# Reading mutations at a CENP-V/GFA domain interface

The target is a CENP-V/GFA domain-containing protein from Alphaproteobacteria. Its site spans helices, strands and loops, mixing aromatic side chains and cysteines with polar and charged groups.

Target sequence: MSVEGGCECGALRYRVTGEPHDTGYCHCRICQRTSGAPLQAFARVRADQLAYVRGAPAVYHSSEWGQREFCPHCGSQLLYRSREAPHDIAFNTPTLDDPGLFPPRQHVWYGSHLAWFEVRDDLPRS

Starting minibinder, 75 residues: GEESEAEIEELAKEFMQMIQEVADAKLDENNERFTKKDFEEVYQQLAAENPDASEETLETVKKRVLEFAVRSPFQ

Modelled complex:
């Protein structure tokens, strides 16, 4: 099974095959600043499960190990990769054509959550 | 054992909170990113604050938290 997603303007598209091995919400400050949102919803797959099928991303090297990939035309944030874990990719699930496919199962880096924004659920927070 | 895993999880949560505080402060105060050197320094602080934790437990915590930090969209 494969599913697709991409940026808002259509210039950058990806395809995911199979199932993610993890999903969540990230509340970290870098996620907040790069998106302009209180969190980013993500799924993680092996690197061989995801490929760009249209366009090429712009890349922001956010740390010694992390990089964030986004559409250079419209700014949509699509992927996170780590040079320390090259076999693993995170992608922003709301950028899927069907954004409800892989609901989050946890909150990560929750200590940075914004006090005015609460998600009502019983999912684990770390 | 199960008690050992509970201790690892509690220390991992403490460590992640300490990392988050350092990372947020560096970003918010200096517009600087959290580094591997910072990770090591926070780990040494965790160990100092938990003198009763075994070296094996602390090393397990360090490895688990490092993998989590580099694999998540934290940075």
């Amino acid at each position: 099974m494969s599913v697709e997603g991409g940026c808002e303007c259509g210039a950058l598209r990806y395809r995911v095959t199979g199932e993610p091995h993890d999903t969540g919400y990230c509340h970290c400050r870098i996620c907040q600043r790069t998106s302009g949102a209180p969190l980013q919803a993500f799924a993680r797959v092996r690197a061989d499960q995801l490929a760009y099928v249209r366009g090429a991303p712009a890349v922001y090297h956010s740390s010694e190990w992390g990089q964030r990939e986004f559409c250079p035309h419209c700014g949509s944030q699509l992927l996170y990769r780590s040079r320390e874990a090259p076999h693993d990719i995170a992608f922003n699930t709301p950028t899927l054509d069907d954004p409800g496919l892989f609901p989050p199962r946890q909150h990560v880096w929750y200590g940075s959550h914004l006090a005015w924004f609460e998600v009502r659920d019983d999912l684990p927070r770390s | 054992g199960e008690e050992s895993e509970a201790e690892i999880e509690e220390l991992a949560k403490e460590f992640m909170q300490m990392i988050q505080e350092v990372a947020d402060a560096k970003l918010d105060e200096n517009n600087e990113r959290f580094t591997k050197k910072d990770f090591e320094e926070v780990y040494q602080q965790l160990a100092a604050e938990n003198p009763d934790a075994s070296e094996e437990t602390l090393e397990t915590v360090k490895k688990r938290v490092l993998e989590f930090a580099v694999r998540s969209p934290f940075q």

Nothing here is measured: structures and outcomes alike come from computational prediction. Each step mutates the binder and compares it with the current lead, the best design so far, which is initially the starting sequence.

## Step 1: S72M and F74I

Assume S72M and F74I are introduced. Is binding predicted to drop?

Result: Yes, it is predicted to drop. Both positions lie in the binder's terminal loop. S72 hydrogen-bonds to target W109 and, through its backbone, Y80. Methionine packs against target F42, R44 and V108 and makes a backbone bond to W109, but gives up Y80. Isoleucine, like F74, touches target W109, though it may suit that flat ring less well.

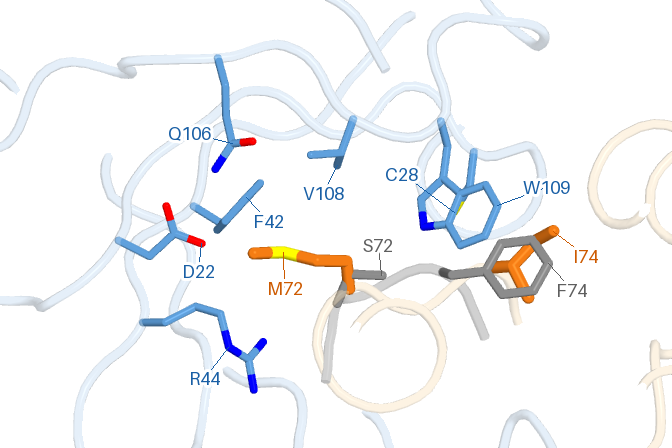
S72M and F74I, with old side chains gray, new ones orange, and target residues including F42, V108 and W109 blue. These views use one predicted model apiece and draw its polar contacts as dashes; a bond that most other predictions lack is treated as absent in the text.

## Step 2: M16W and K36R

Would M16W with K36R make the binder better?

Result: Probably not; the prediction looks worse. In helix 1, tryptophan keeps methionine's target partners, W109 and S126. In helix 2, arginine preserves lysine's contacts, including the salt bridge to target E84. However, binder I19 leaves target W109, and Q20 loses its bond to that residue's backbone, so the bulky tryptophan may disturb its neighbours.

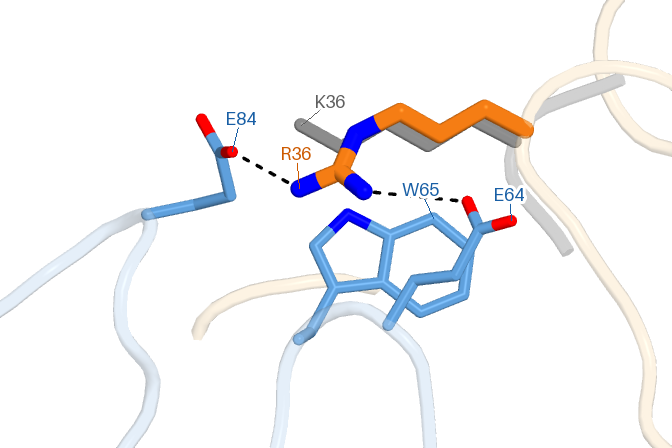
K36R beside target E64, W65 and E84.

## Step 3: D28L and F74G

Is the D28L, F74G variant expected to outperform the current lead at binding?

Result: No, it is expected to underperform. Leucine in helix 1 removes the salt bridge to target R29 and finds no lasting partner. Glycine only grazes the target surface where F74 rests against W109. Either loss could be responsible.

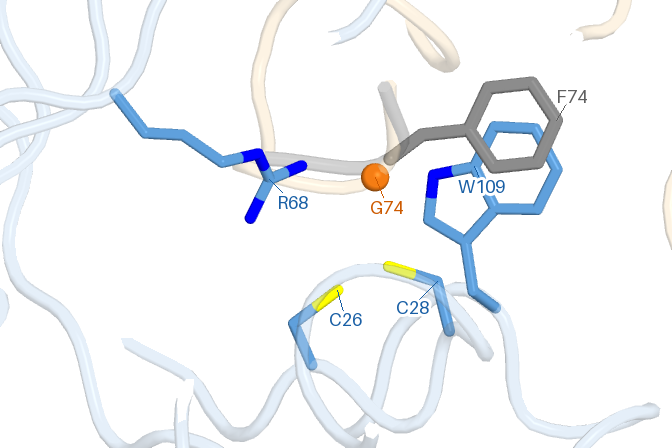
F74G near target C26, C28, R68 and W109.

## Step 4: F74K and Q75M

Do F74K and Q75M give the target a stronger partner?

Result: No, a weaker one is predicted. Lysine lies against target C28 and W109, putting a charge where a nonpolar ring may be preferred. At the binder's last position, methionine shifts a backbone hydrogen bond from target S62 to S63, keeps contact with W65 and reaches W109.

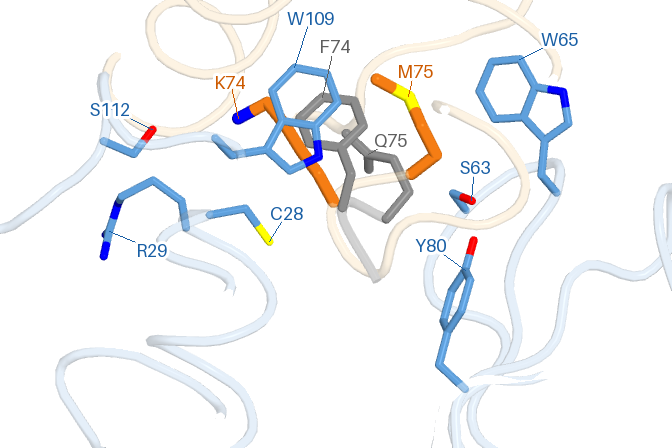
F74K and Q75M with target C28, S63, W65 and W109.

## Step 5: K13Q and Q20N

Does the K13Q, Q20N variant have less predicted affinity than the current lead?

Result: No, it is predicted to have more, and it becomes the current lead. In helix 1, Q13 brushes target R125 and S126, whereas lysine has no stable contact. The shorter N20 keeps hydrogen bonds to target S112 and the G111 backbone but drops the one to the W109 backbone. A compact amide may fit better here, although the contacts do not clearly explain the gain.

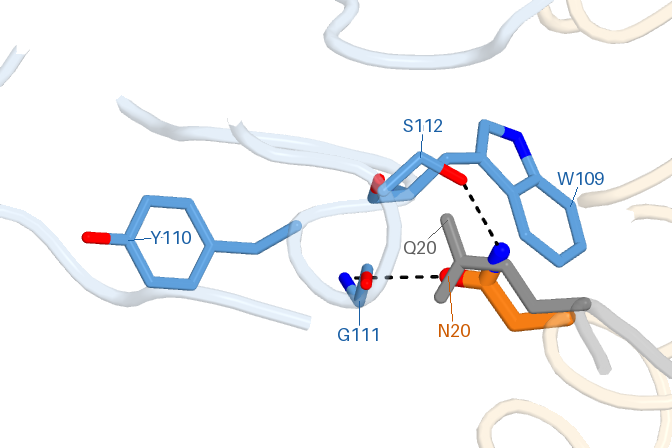
Q20N beside target W109, Y110, G111 and S112.

## Step 6: R71S and F74H

How does the R71S, F74H variant fare against the current lead?

Result: It fares worse in the prediction. At the end of helix 3, serine replaces a like-charge encounter with target R44 with a hydrogen bond, but surrenders the salt bridge to D88. Histidine still meets target W109, yet binder S72 loses its bond there, and P73 leaves target C26 and C31. The more polar ring may unsettle the loop.

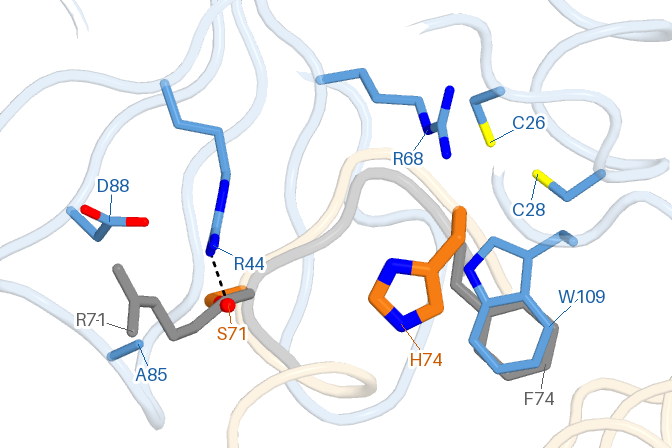
R71S and F74H among target C28, R44, D88 and W109.

## Step 7: F68W and S72W

Suppose F68W and S72W are made. Is binding predicted to fall?

Result: Yes, a fall is predicted. F68 in helix 3 sits against target V108 and W109, while tryptophan merely skims V108 and S126. Binder W72 covers a patch including target F42, R44 and Q106, but forfeits serine's hydrogen bonds to Y80 and W109. The larger rings may not fit the original arrangement.

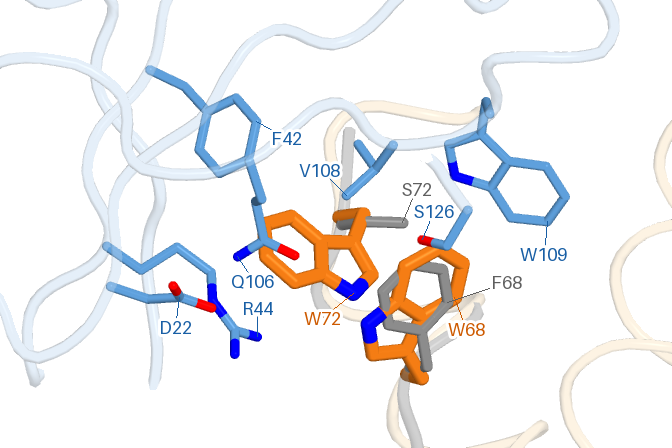
F68W and S72W with target F42, R44, V108 and W109.

## Step 8: A69Y and F74I

Would A69Y with F74I improve the binder?

Result: Probably not; it looks far worse in the model. A69 in helix 3 and F74 both touch target W109 in the current lead. Tyrosine may crowd a space suited to alanine, but the variant cannot be placed reliably on the target, so its contacts offer no explanation.

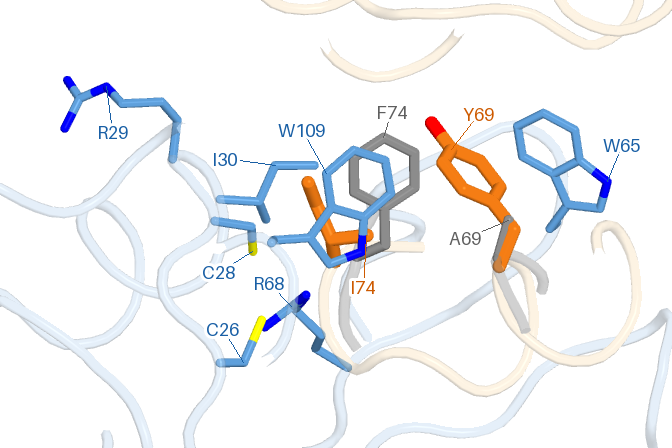
A69Y and F74I with target W65, R68 and W109.

## Step 9: R71T and S72T

Does the R71T, S72T variant outperform the current lead in modelled binding?

Result: Yes, it is predicted to outperform, and both mutations carry forward. T71 hydrogen-bonds to target R44 and packs against R44 and D88, losing arginine's salt bridge but also its like-charge pairing. T72 keeps serine's bonds to target Y80 and W109 while adding contact with V108. Threonine plausibly supplies a hydroxyl and extra packing with little bulk, though neither mutation can be credited alone.

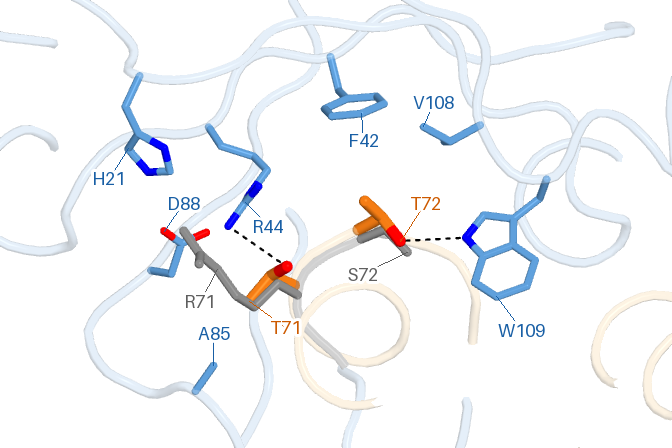
R71T and S72T near target R44, D88, V108 and W109.

## Step 10: N20Q and T71S

Would the target find a stronger partner in the N20Q, T71S variant?

Result: No, the model predicts a weaker one. Glutamine keeps the bond to the target G111 backbone but here lacks asparagine's bond to S112. Serine still bonds to target R44, without threonine's packing against R44 and D88. Both amide reach and threonine's methyl group may matter.

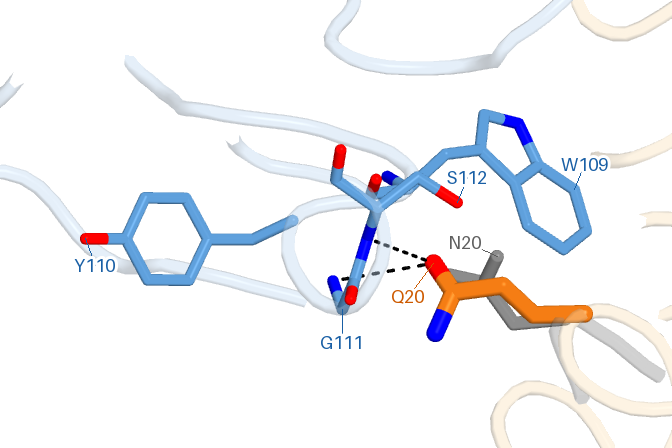
N20Q beside target W109, G111 and S112.

## Step 11: T71R and F74Y

Is the T71R, F74Y variant expected to retain less affinity than the current lead?

Result: Yes, far less is expected. Arginine again brings positive charge near target R44, now without a compensating salt bridge to D88. Tyrosine keeps contact with target W109 and adds C28, while binder Q75 loses its backbone bond to target S62. Repulsion and a poorly accommodated hydroxyl are both possible causes.

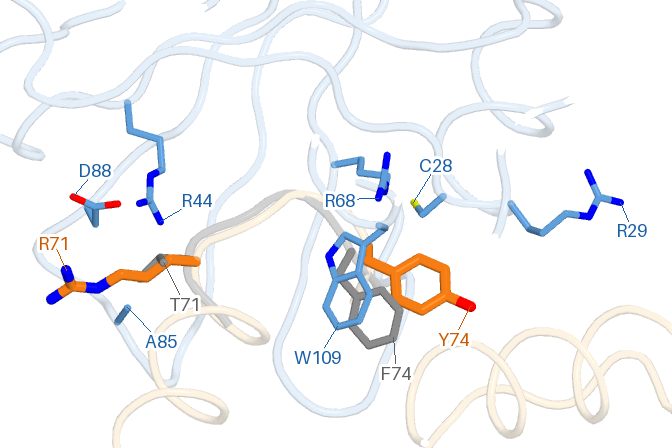
T71R and F74Y with target C28, R44, D88 and W109.

## Step 12: R33N and F74L

How does a binder carrying R33N and F74L compare with the current lead?

Result: It is predicted to fare far worse. Binder R33, in the loop after helix 1, touches target I30 and hydrogen-bonds to Y60 and the S62 backbone. Asparagine, perhaps too short, keeps only the S62 bond. Leucine meets target C28 and W109 without an aromatic face, and the terminal loop loses backbone bonds to target Y80 and S63.

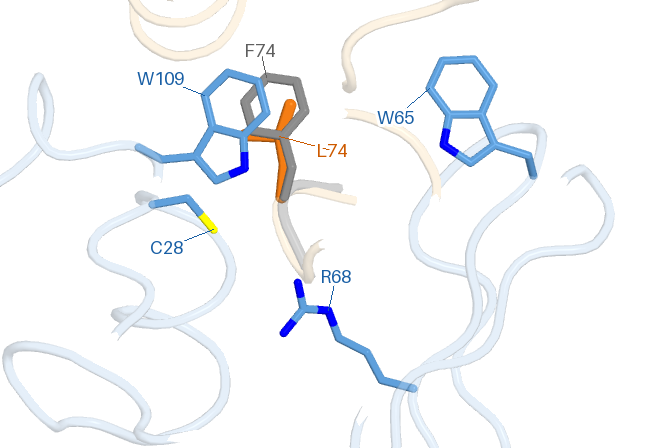
F74L among target C28, W65, R68 and W109.

## Step 13: F74M and Q75R

If F74M and Q75R are introduced, is binding predicted to drop?

Result: Yes, a large drop is predicted. Methionine touches target C28 and W109. Arginine keeps glutamine's contacts with target S63 and W65 but loses the backbone bond to S62. Binder T72 also loses its bond to target Y80, suggesting that these flexible side chains seat the loop less well.

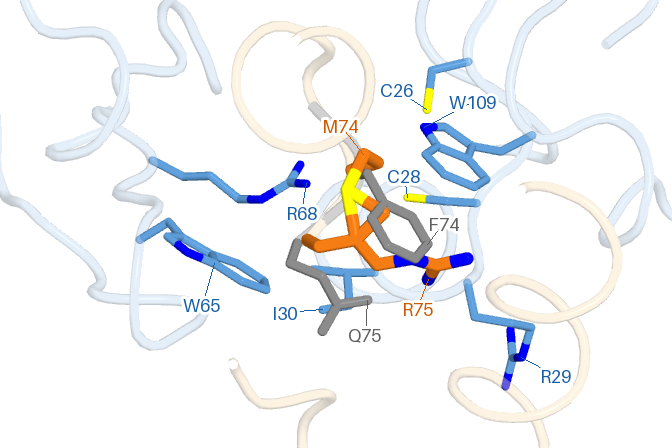
F74M and Q75R near target C28, W65, R68 and W109.

## Step 14: N20D and K36H

Would N20D and K36H make a better binder?

Result: Probably not; the computed outcome is worse. Aspartate keeps asparagine's contacts and adds a bond to the target S112 backbone. Histidine hydrogen-bonds to target E64 and E84 but lacks lysine's salt bridge to E84. The new bonds may not repay that loss or the cost of shielding aspartate's charge from water.

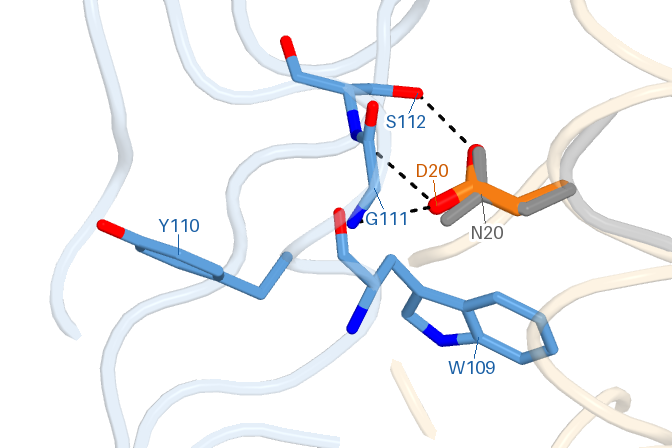
N20D beside target W109, G111 and S112.

## Step 15: T72Y and Q75Y

Is the T72Y, Q75Y variant predicted to outperform the current lead?

Result: No, it is predicted to underperform by a wide margin. Y72 exchanges bonds to target Y80 and W109 for bonds to D22, R44 and Q106. Y75 moves from target W65 to C28, I30 and W109. Binder V70, T71 and P73 each lose contact with a target partner, so the rings may displace this stretch.

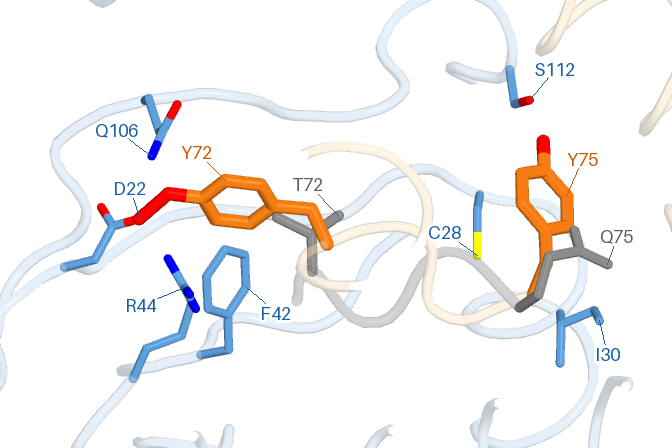
T72Y and Q75Y with target D22, C28, I30, R44 and Q106.

## Step 16: N20D and A69Q

Do N20D and A69Q offer the target a stronger partner?

Result: No, the predicted partner is weaker. Aspartate reproduces asparagine's contacts, with an added charge. Glutamine reaches target W65 as well as W109, but binder V70 and T72 lose their backbone bonds to target Y80. As in step 8, position 69 may lack room for a larger residue.

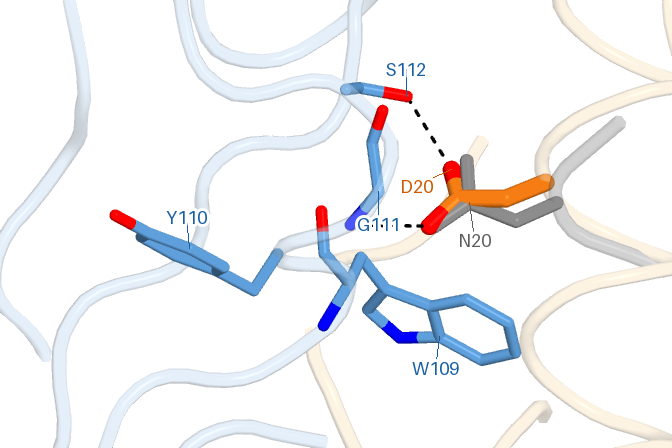
N20D with target W109, Y110, G111 and S112.

## Step 17: R33K and E67Y

Does the R33K, E67Y variant retain less computed affinity than the current lead?

Result: No, it is computed to hold more, and it becomes the current lead. Lysine preserves contacts with target I30, Y60 and S62 and, though still positive, avoids the close approach to the target's own R33. In helix 3, E67 has no persistent partner, whereas tyrosine packs against target D88 and hydrogen-bonds to it. Reduced repulsion, the new contact or both may help.

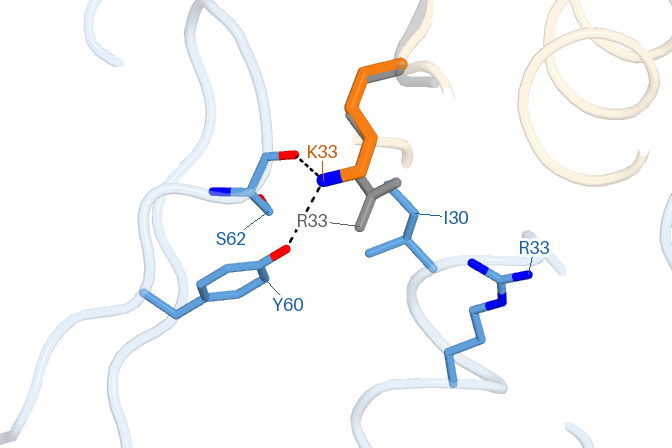
Binder mutation R33K near target I30, R33, Y60 and S62.

## Step 18: V70Y and Q75W

How does the V70Y, Q75W variant fare beside the current lead?

Result: It fares worse in the model, so neither mutation is kept. Tyrosine in helix 3 retains valine's packing against target W65 and E84 but loses the backbone bond to S82. Tryptophan keeps backbone bonds to target S62 and S63 but leaves W65. Both side chains may be too bulky for this surface.

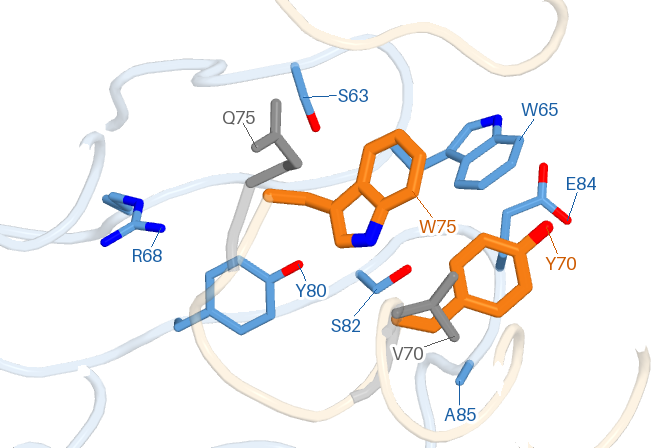
V70Y and Q75W with target S63, W65, S82 and E84.

## What this target wants from a binder

The best design comes from step 17. It carries K13Q, Q20N, R33K, E67Y, R71T and S72T, has a confidently modelled interface, and is predicted to be far better than the start.

Final sequence: GEESEAEIEELAQEFMQMINEVADAKLDENNEKFTKKDFEEVYQQLAAENPDASEETLETVKKRVLYFAVTTPFQ

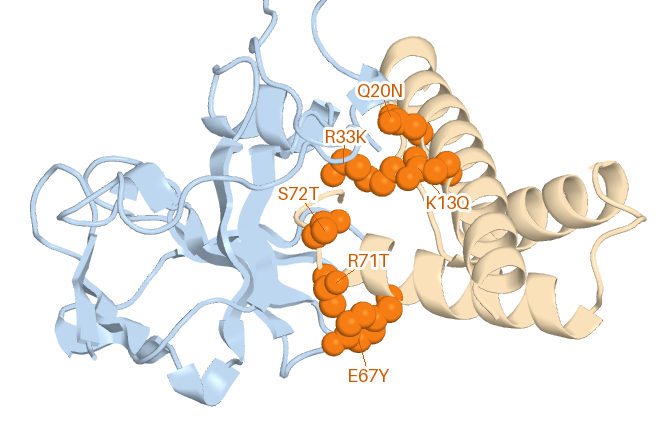
The final complex, with the target pale blue, the binder pale orange and side chains that differ from the start as orange spheres.

Because the mutations come in pairs, preferences at single positions remain inferences. The predictions favor surrounding target W109 with the binder's nonpolar M16, I19, F68, A69 and F74. Every variant that replaces F74 or enlarges A69 does worse. They also favor a compact stretch of V70, T71, T72 and P73, whose backbone bonds to target R68, Y80 and S82, followed by Q75 against target S62, S63 and W65.

Among the polar contacts, the predictions favor a short neutral amide at binder position 20 for target G111 and S112, lysine at 33 to reach target Y60, and threonine at 71 and tyrosine at 67 for target R44 and D88. They favor keeping the salt bridges from binder D28 to target R29 and from binder K36 to target E84.

They weigh against positive charge close to target arginines and against bulky replacements at binder positions 68 to 72 or 75, where new side-chain contacts often come at the expense of existing backbone hydrogen bonds.